A proline sits in a helix on the surface of bacterial threonylcarbamoyl-AMP synthase, with a tyrosine next to it and leucines, aspartates and arginines nearby. This patch is the site for a helical minibinder of 92 residues. Nothing here is tested at the bench: the structures and all effects on binding are a model's predictions.

The target sequence: MHLRLLAVNRLLERGGLIAYPTEAVFGLGCDPLNGEAVQRLLHLKGRSQGKGVILLAGRIDLLLPYLAATATQLDQALATWPGPVTWVLPCRRDVPAWLTGGRGTLAVRVTDHPLAARLSNDFGDALVSTSANRSGSRPALTATEARWRLGGRVDHVVHGDTGGRGRPTEIRDGTTGGILRH

The starting binder: SADEELRDEMRDLLREILPDGEARDELEEELEIAMREGDEEAFERFARLVFRVVAANRSDDPPSNPLQAAFKAVRRMRKIFRRWRDEKRRDR

Predicted structure:
């Protein structure tokens, strides 16, 4: 049992913000069902609430309660997961607007990054995921860089390496199958 | 008795999000099945049923977000289930 992961889990439960490694870059994360935590995260980043957020999970079962995708849409996404592809899929109507940006869809990913997957699995829900940077700056690629850029504004920087991609992951539209590039 | 306390805690969480009735009784039975099977997949089947029942129950109610409450309750139940499973795997 990794004692630092238990402490991170409790931090997330209390609405804490973390920076943590993902496939390409460090991401910012928090409990998706804590609106105040999500608002803090968006404010830190300088990101509009209208853009919504990505939910990252270690297993599809942690995303299914948020989704209202058809079997065909879900099968397309599952063919790329676990992996570094984010899909925008129809969501249940009661998913909080701070996650969807007021739309009927939600950006989701089942990650193959071992540490990110474990963080989500140990927490027992998806995590909010967005690149670890202020808007207009390049994302942090190391824990040291994340700590230097954001350490006073997040509650914890999880130590670990990214998956080595160096750039944010691909985003696809679950309705059209088209690439959204963000 | 530790097992009984963990079961009671999870039942209390269900009772926080669903009214007394047949649907809740069926979910309590499904929880017992998941505990008997003892693996993560069994719990996640139970959790999916919880979300389906909660979604069906809220068509006329304008108050707080019952689905958000259900997500929180299921997350807490998952942690209890994992703790119970881990203790079950250890020798005494």
């Amino acid at each position: 049992m990794h004692l630092r992961l238990l402490a991170v889990n409790r931090l997330l439960e209390r609405g804490g913000l973390i920076a943590y490694p993902t496939e390409a870059v460090f991401g910012l994360g928090c409990d998706p069902l804590n609106g105040e935590a999500v608002q803090r995260l968006l404010h830190l980043k300088g990101r509009s609430q209208g853009k919504g957020v990505i939910l990252l999970a270690g297993r599809i079962d942690l995303l299914l309660p948020y989704l209202a995708a058809t079997a065909t849409q879900l099968d397309q996404a599952l063919a790329t997961w676990p992996g570094p592809v984010t899909w925008v899929l129809p969501c249940r109507r009661d998913v909080p607007a701070w996650l969807t940006g007021g739309r009927g869809t939600l950006a989701v990913r089942v990650t193959d990054h071992p540490l990110a997957a474990r963080l989500s699995n140990d927490f027992g829900d998806a995590l909010v995921s967005t690149s670890a940077n202020r808007s207009g700056s390049r994302p942090a690629l190391t824990a040291t860089e994340a700590r230097w850029r954001l350490g006073g504004r997040v509650d914890h920087v999880v130590h670990g390496d990214t998956g080595g991609r160096g750039r944010p992951t691909e985003i696809r539209d679950g309705t059209t199958g088209g690439i959204l590039r963000h | 008795s530790a097992d009984e306390e963990l079961r009671d805690e999870m039942r209390d969480l269900l009772r926080e999000i669903l009214p007394d009735g047949e649907a809740r009784d069926e979910l309590e039975e499904e929880l017992e099945i998941a505990m008997r099977e003892g693996d993560e997949e069994a719990f996640e089947r139970f959790a999916r049923l919880v979300f389906r029942v909660v979604a069906a129950n809220r068509s006329d109610d304008p108050p707080s977000n019952p689905l958000q409450a259900a997500f929180k309750a299921v997350r807490r139940m998952r942690k209890i289930f994992r703790r119970w499973r881990d203790e079950k795997r250890r020798d005494r």

Each mutant is made from the running best, initially the starting binder, and compared with it. Mutations always refer to the binder.

The first mutant pairs A55L in helix 3 with F71N in helix 4. Ala55 only grazes the target's Arg92, while Phe71 rests against its Leu33, Pro65 and Tyr66. Predicted affinity decreases, and the model cannot place the binder reliably. A polar asparagine probably suits that greasy patch poorly, though A55L may share the blame.

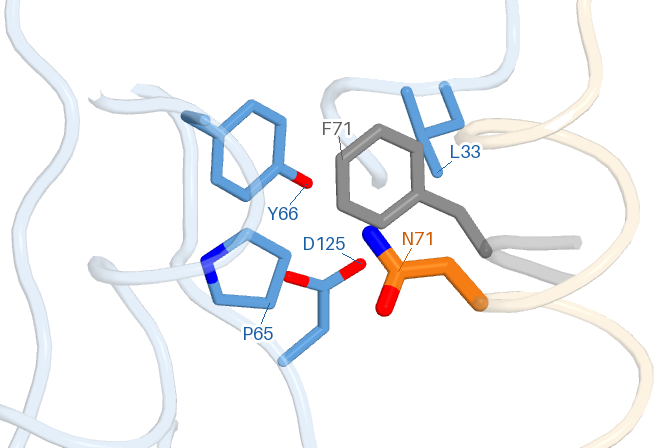
F71N beside target Leu33, Pro65, Tyr66 and Asp125, with the old side chain gray, the new one orange and target residues blue. Each close-up shows one of several predicted models, with close polar atoms joined by dashes; the description keeps to bonds found in a majority of the models.

Next come E44D and R58N. Glu44 in helix 3 forms a salt bridge with target Arg59 and touches Asp61; Arg58, in a loop, pairs with target Asp94 but lies near the like-charged Arg93. Predicted affinity holds level, so neither mutation is kept. Asp44 retains the bridge, close to Asp61's negative charge, and Asn58 makes no lasting contact. At 58, losing both an attraction and a repulsion may even out.

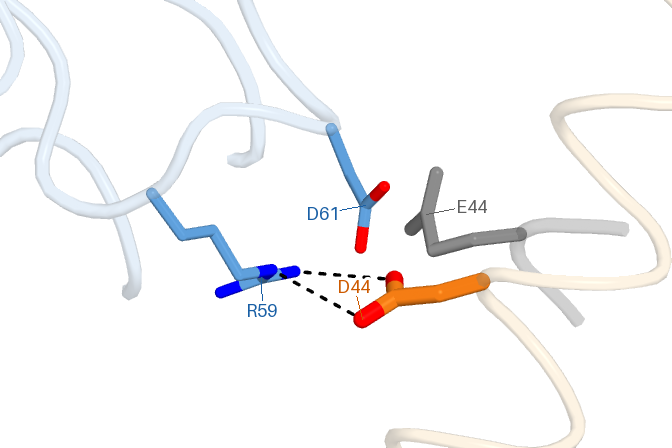
E44D with the target's Arg59 and Asp61.

R48Q and K79H each replace a salt-bridge partner: Arg48 in helix 3 pairs with target Asp61, and Lys79 in helix 4 with target Glu13. By the model, this mutant is about as likely to bind, and it is set aside. Gln48 hydrogen-bonds to the backbone of Asp61, while His79 loses touch with the target. Neither bridge seems essential.

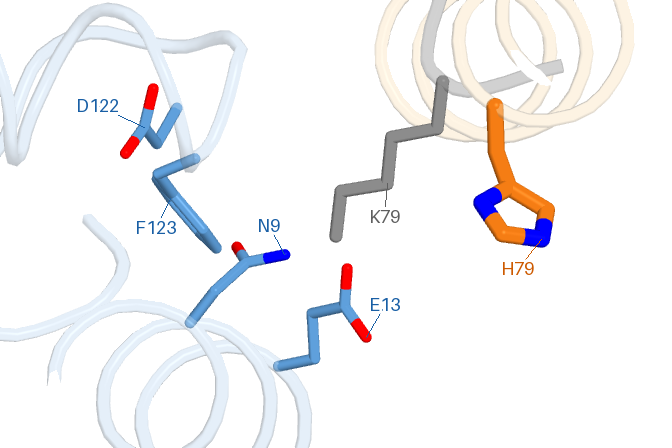
K79H near target Asn9, Glu13, Asp122 and Phe123.

Another mutant combines L27M and L67F. Leu27 in helix 2 is off the interface, whereas Leu67 in helix 4 lies against target Arg92 and Asp94. The prediction hardly moves, and the running best stands. Met27 stays out of contact and Phe67 meets the same partners, suggesting that a ring can do this leucine's job.

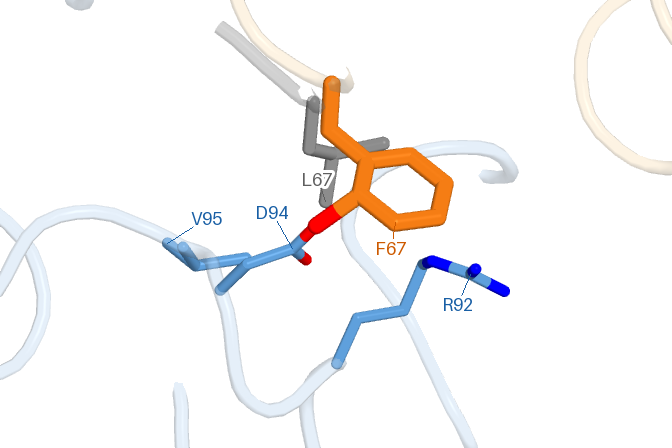
L67F with target Arg92, Asp94 and Val95.

L67F then appears alone, again replacing the leucine beside target Arg92 and Asp94. There is no clear predicted gain or loss, so leucine stays. This time the ring also reaches target Pro65 and Val95, a reminder that touching more of the target need not improve a design.

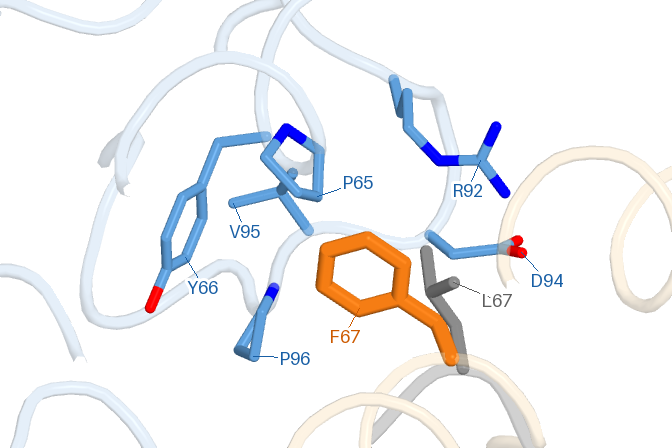
L67F among target Pro65, Tyr66, Arg92, Asp94, Val95 and Pro96.

F71K and R75T alter neighboring turns of helix 4. Phe71 covers the target's Leu33, Pro65 and Tyr66; Arg75 forms salt bridges with its Asp31 and Asp125 and lies along Phe123 through Asp125. The result is a predicted loss. No convincing complex emerges, plausibly because a charge lands on a nonpolar patch while the aspartates lose their partner. The two effects cannot be separated here.

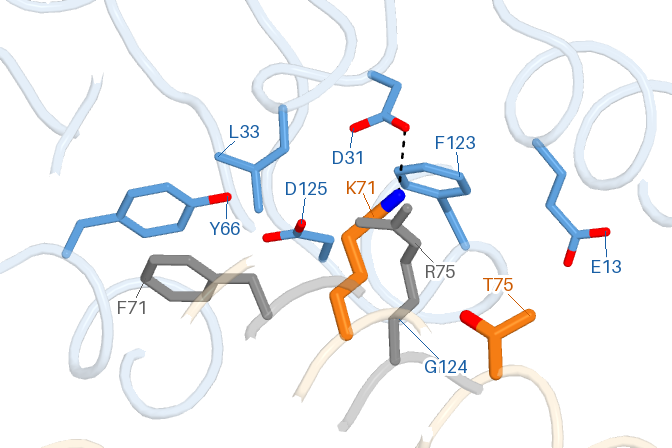
F71K and R75T with target Glu13, Asp31, Leu33, Tyr66, Phe123 and Asp125.

F71L changes only the phenylalanine that sits on target Leu33, Pro65 and Tyr66. Predicted affinity increases greatly, and this mutant becomes the running best. Leu71 touches the same residues, so its contacts alone do not explain the jump. A smaller, branched side chain may let the helix settle more comfortably while keeping the patch covered. Elsewhere, binder Glu44 now lies against target Arg59, and binder Arg58 no longer crowds target Arg93.

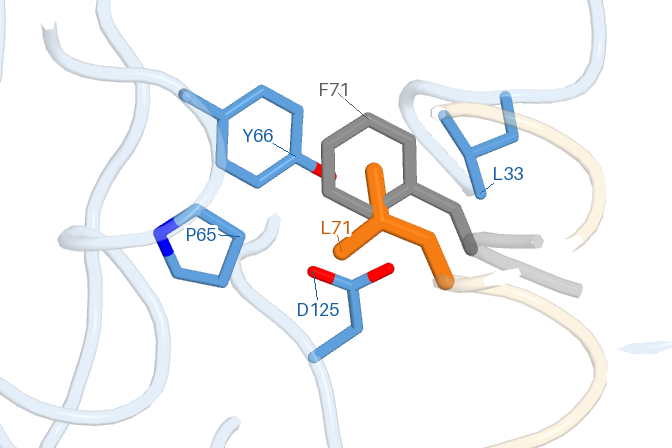
F71L beside target Leu33, Pro65, Tyr66 and Asp125.

With Leu71 in place, the next mutations are E41V and L67E. Glu41 in helix 3 sits near the like-charged target Asp61, and Leu67 now contacts target Pro65, Arg92, Asp94 and Val95. The model finds this mutant far less likely to bind and gives it no dependable position. Glu67 would bring a negative charge beside Asp94 and nonpolar neighbors, a likely cause, although E41V could contribute.

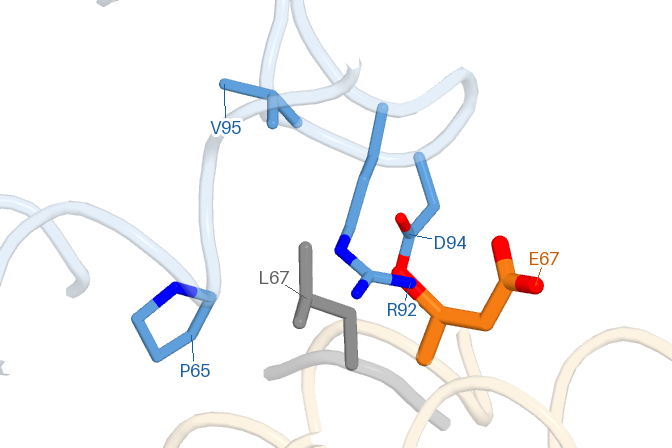
L67E with target Pro65, Arg92, Asp94 and Val95.

K72N and R75F replace a lysine that leans on target Leu33 and the arginine that bridges target Asp31 and Asp125. A large predicted loss follows, with the binder's placement left uncertain. Phenylalanine offers bulk but no charge for the aspartates, which may be the trouble; shortening residue 72 may matter too.

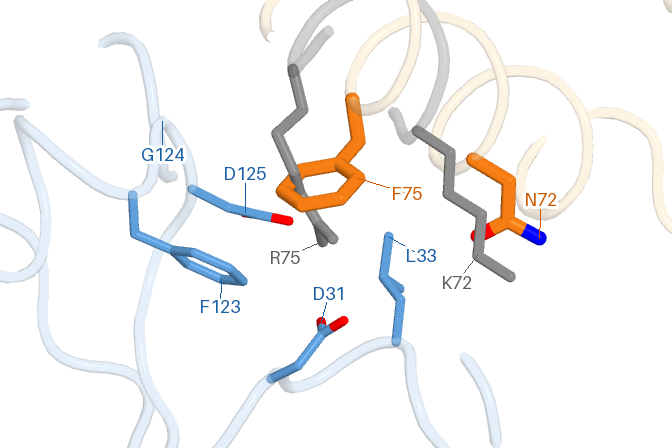
R75F and K72N near target Asp31, Leu33, Phe123, Gly124 and Asp125.

R48M and R82Y exchange two arginines. Arg48 pairs with target Asp61, while Arg82 in helix 4 hydrogen-bonds to the backbone of target Asn121, near the positive Arg59. Predicted affinity is essentially unchanged, and both arginines stay for the next mutant. Met48 finds target Leu64, perhaps making up for the lost salt bridge, and Tyr82 has no regular partner.

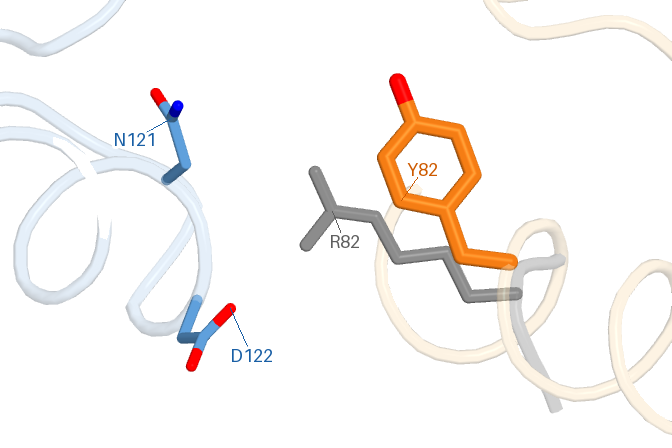
R82Y with the target's Asn121 and Asp122.

R75E, on its own, reverses the charge of the residue paired with target Asp31 and Asp125. Predicted affinity decreases sharply. The model no longer settles on a bound arrangement, and this time position 75 alone is responsible. Glutamate presumably turns attraction into repulsion. A need for positive charge would also fit the earlier mutants carrying threonine or phenylalanine here.

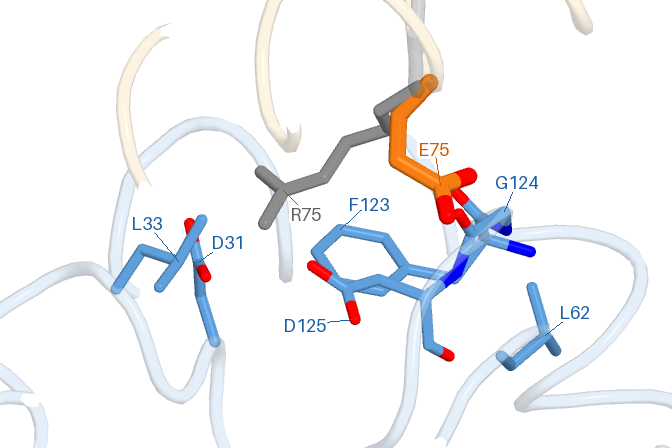
R75E laid onto the earlier design's pose, with target Asp31, Leu33, Leu62, Phe123, Gly124 and Asp125.

K79P replaces a lysine that, in the running best, pairs with target Glu13 and hydrogen-bonds to Asn9 and the backbone of Phe123. The predicted loss is large. Pro79 makes no stable contact, and binder Gln68, Arg75 and Arg82 each give up some contact too. Since histidine is tolerated here in an earlier mutant without touching the target, the likelier cause is proline itself, which lacks a backbone amide hydrogen and tends to distort helices.

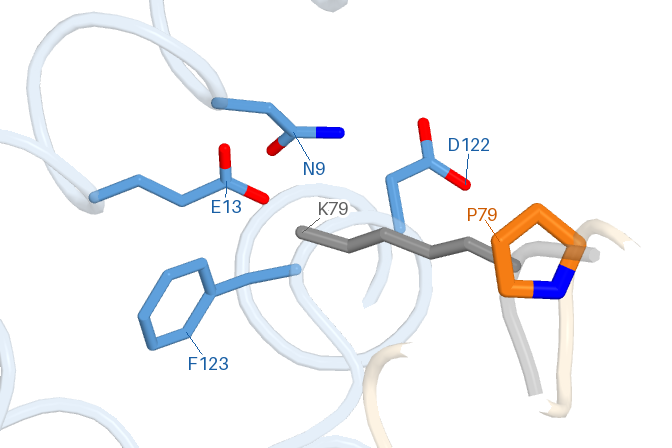
K79P near target Asn9, Glu13, Asp122 and Phe123.

Q68V and R82V lie far apart along helix 4. Gln68 touches target Leu33 and hydrogen-bonds to its backbone; Arg82 bonds to the backbone of target Asn121, close to Arg59. The pair brings a predicted gain and joins F71L in the running best. Val68 nestles against target Leu33 and Pro96, Val82 stays clear of the target, and binder Glu40 and Arg78 pick up packing against target Arg59 and Leu62, respectively. Added nonpolar contact and relief of charge repulsion are both plausible reasons, but neither mutation is tested alone.

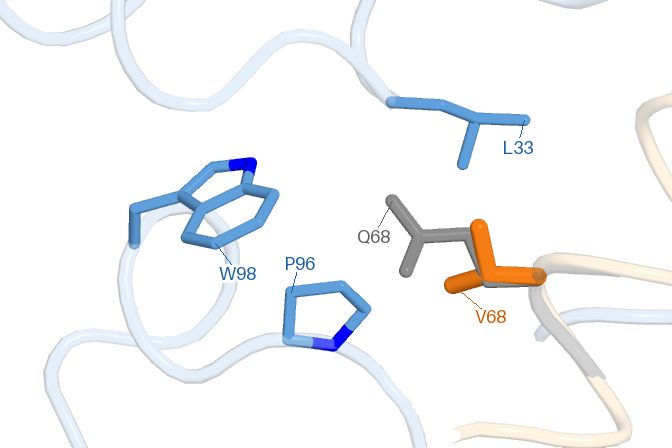
Q68V with target Leu33, Pro96 and Trp98.

D25E lengthens an acidic side chain in helix 2 that has no consistent contact with the target. The mutant is no more or less likely to bind, by the model, and is not kept. Glu25 also stays off the interface, so the target probably sees little difference.

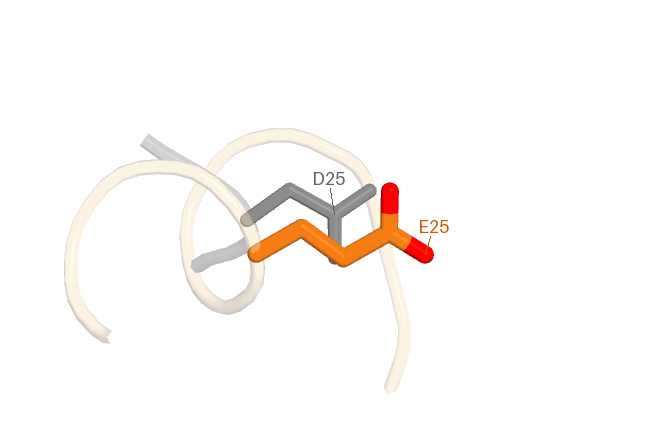
D25E, with no target residue near enough to draw.

L71M returns to the position facing target Leu33, Pro65 and Tyr66. Predicted affinity stays about where it is, and leucine remains. Met71 covers the same residues. That methionine matches leucine, where phenylalanine trails it, suggests a preference for a nonpolar side chain without a rigid ring.

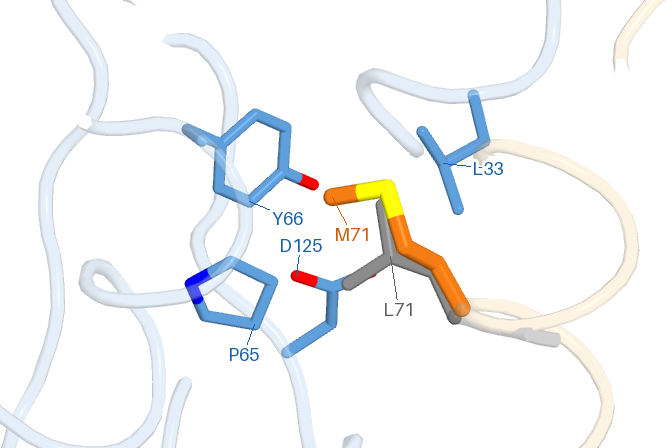
L71M beside target Leu33, Pro65, Tyr66 and Asp125.

D86E swaps one acid for another late in helix 4, where Asp86 has no steady partner on the target. The model predicts no real change, and the mutation is dropped. Glu86 finds no partner either, which likely explains the indifference.

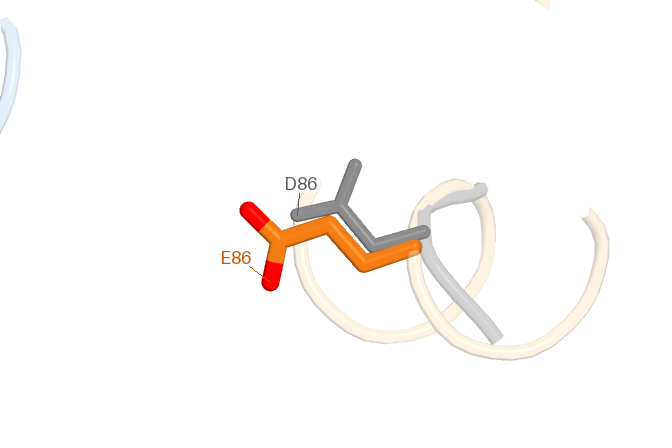
D86E, with no target residue within drawing range.

The best design overall carries F71L, Q68V and R82V, a large predicted gain over the starting binder.

Its sequence: SADEELRDEMRDLLREILPDGEARDELEEELEIAMREGDEEAFERFARLVFRVVAANRSDDPPSNPLVAALKAVRRMRKIFVRWRDEKRRDR

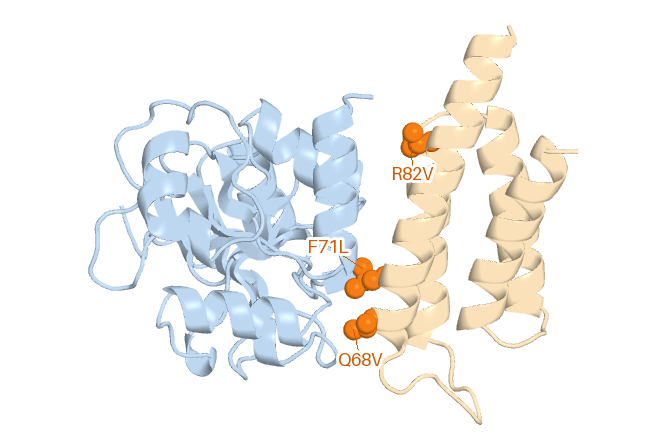
The final complex, with the target pale blue, the binder pale orange and side chains that differ from the start as orange spheres.

Against this target, the predictions favor a helix that presents nonpolar side chains followed by positive ones. Binder positions 67, 68 and 71 cover the target's Leu33, Pro65, Tyr66, Val95 and Pro96. Leucine or methionine is preferred to phenylalanine at 71, leucine or phenylalanine serves at 67, and valine at 68 does well in company with valine at 82. One turn beyond 71, position 75 calls for arginine to meet target Asp31 and Asp125.

Around that center, binder Glu40 and Glu44 pair with target Arg59, Arg48 with target Asp61, and Lys79 with target Glu13. Positions 44, 48 and 79 all accept some substitution with little predicted effect, so this rim appears more forgiving. What the predictions disfavor is a reversed charge at 75 or a proline at 79, and, judging from paired mutations, a neutral residue at 75 or polar and charged side chains at 67 and 71.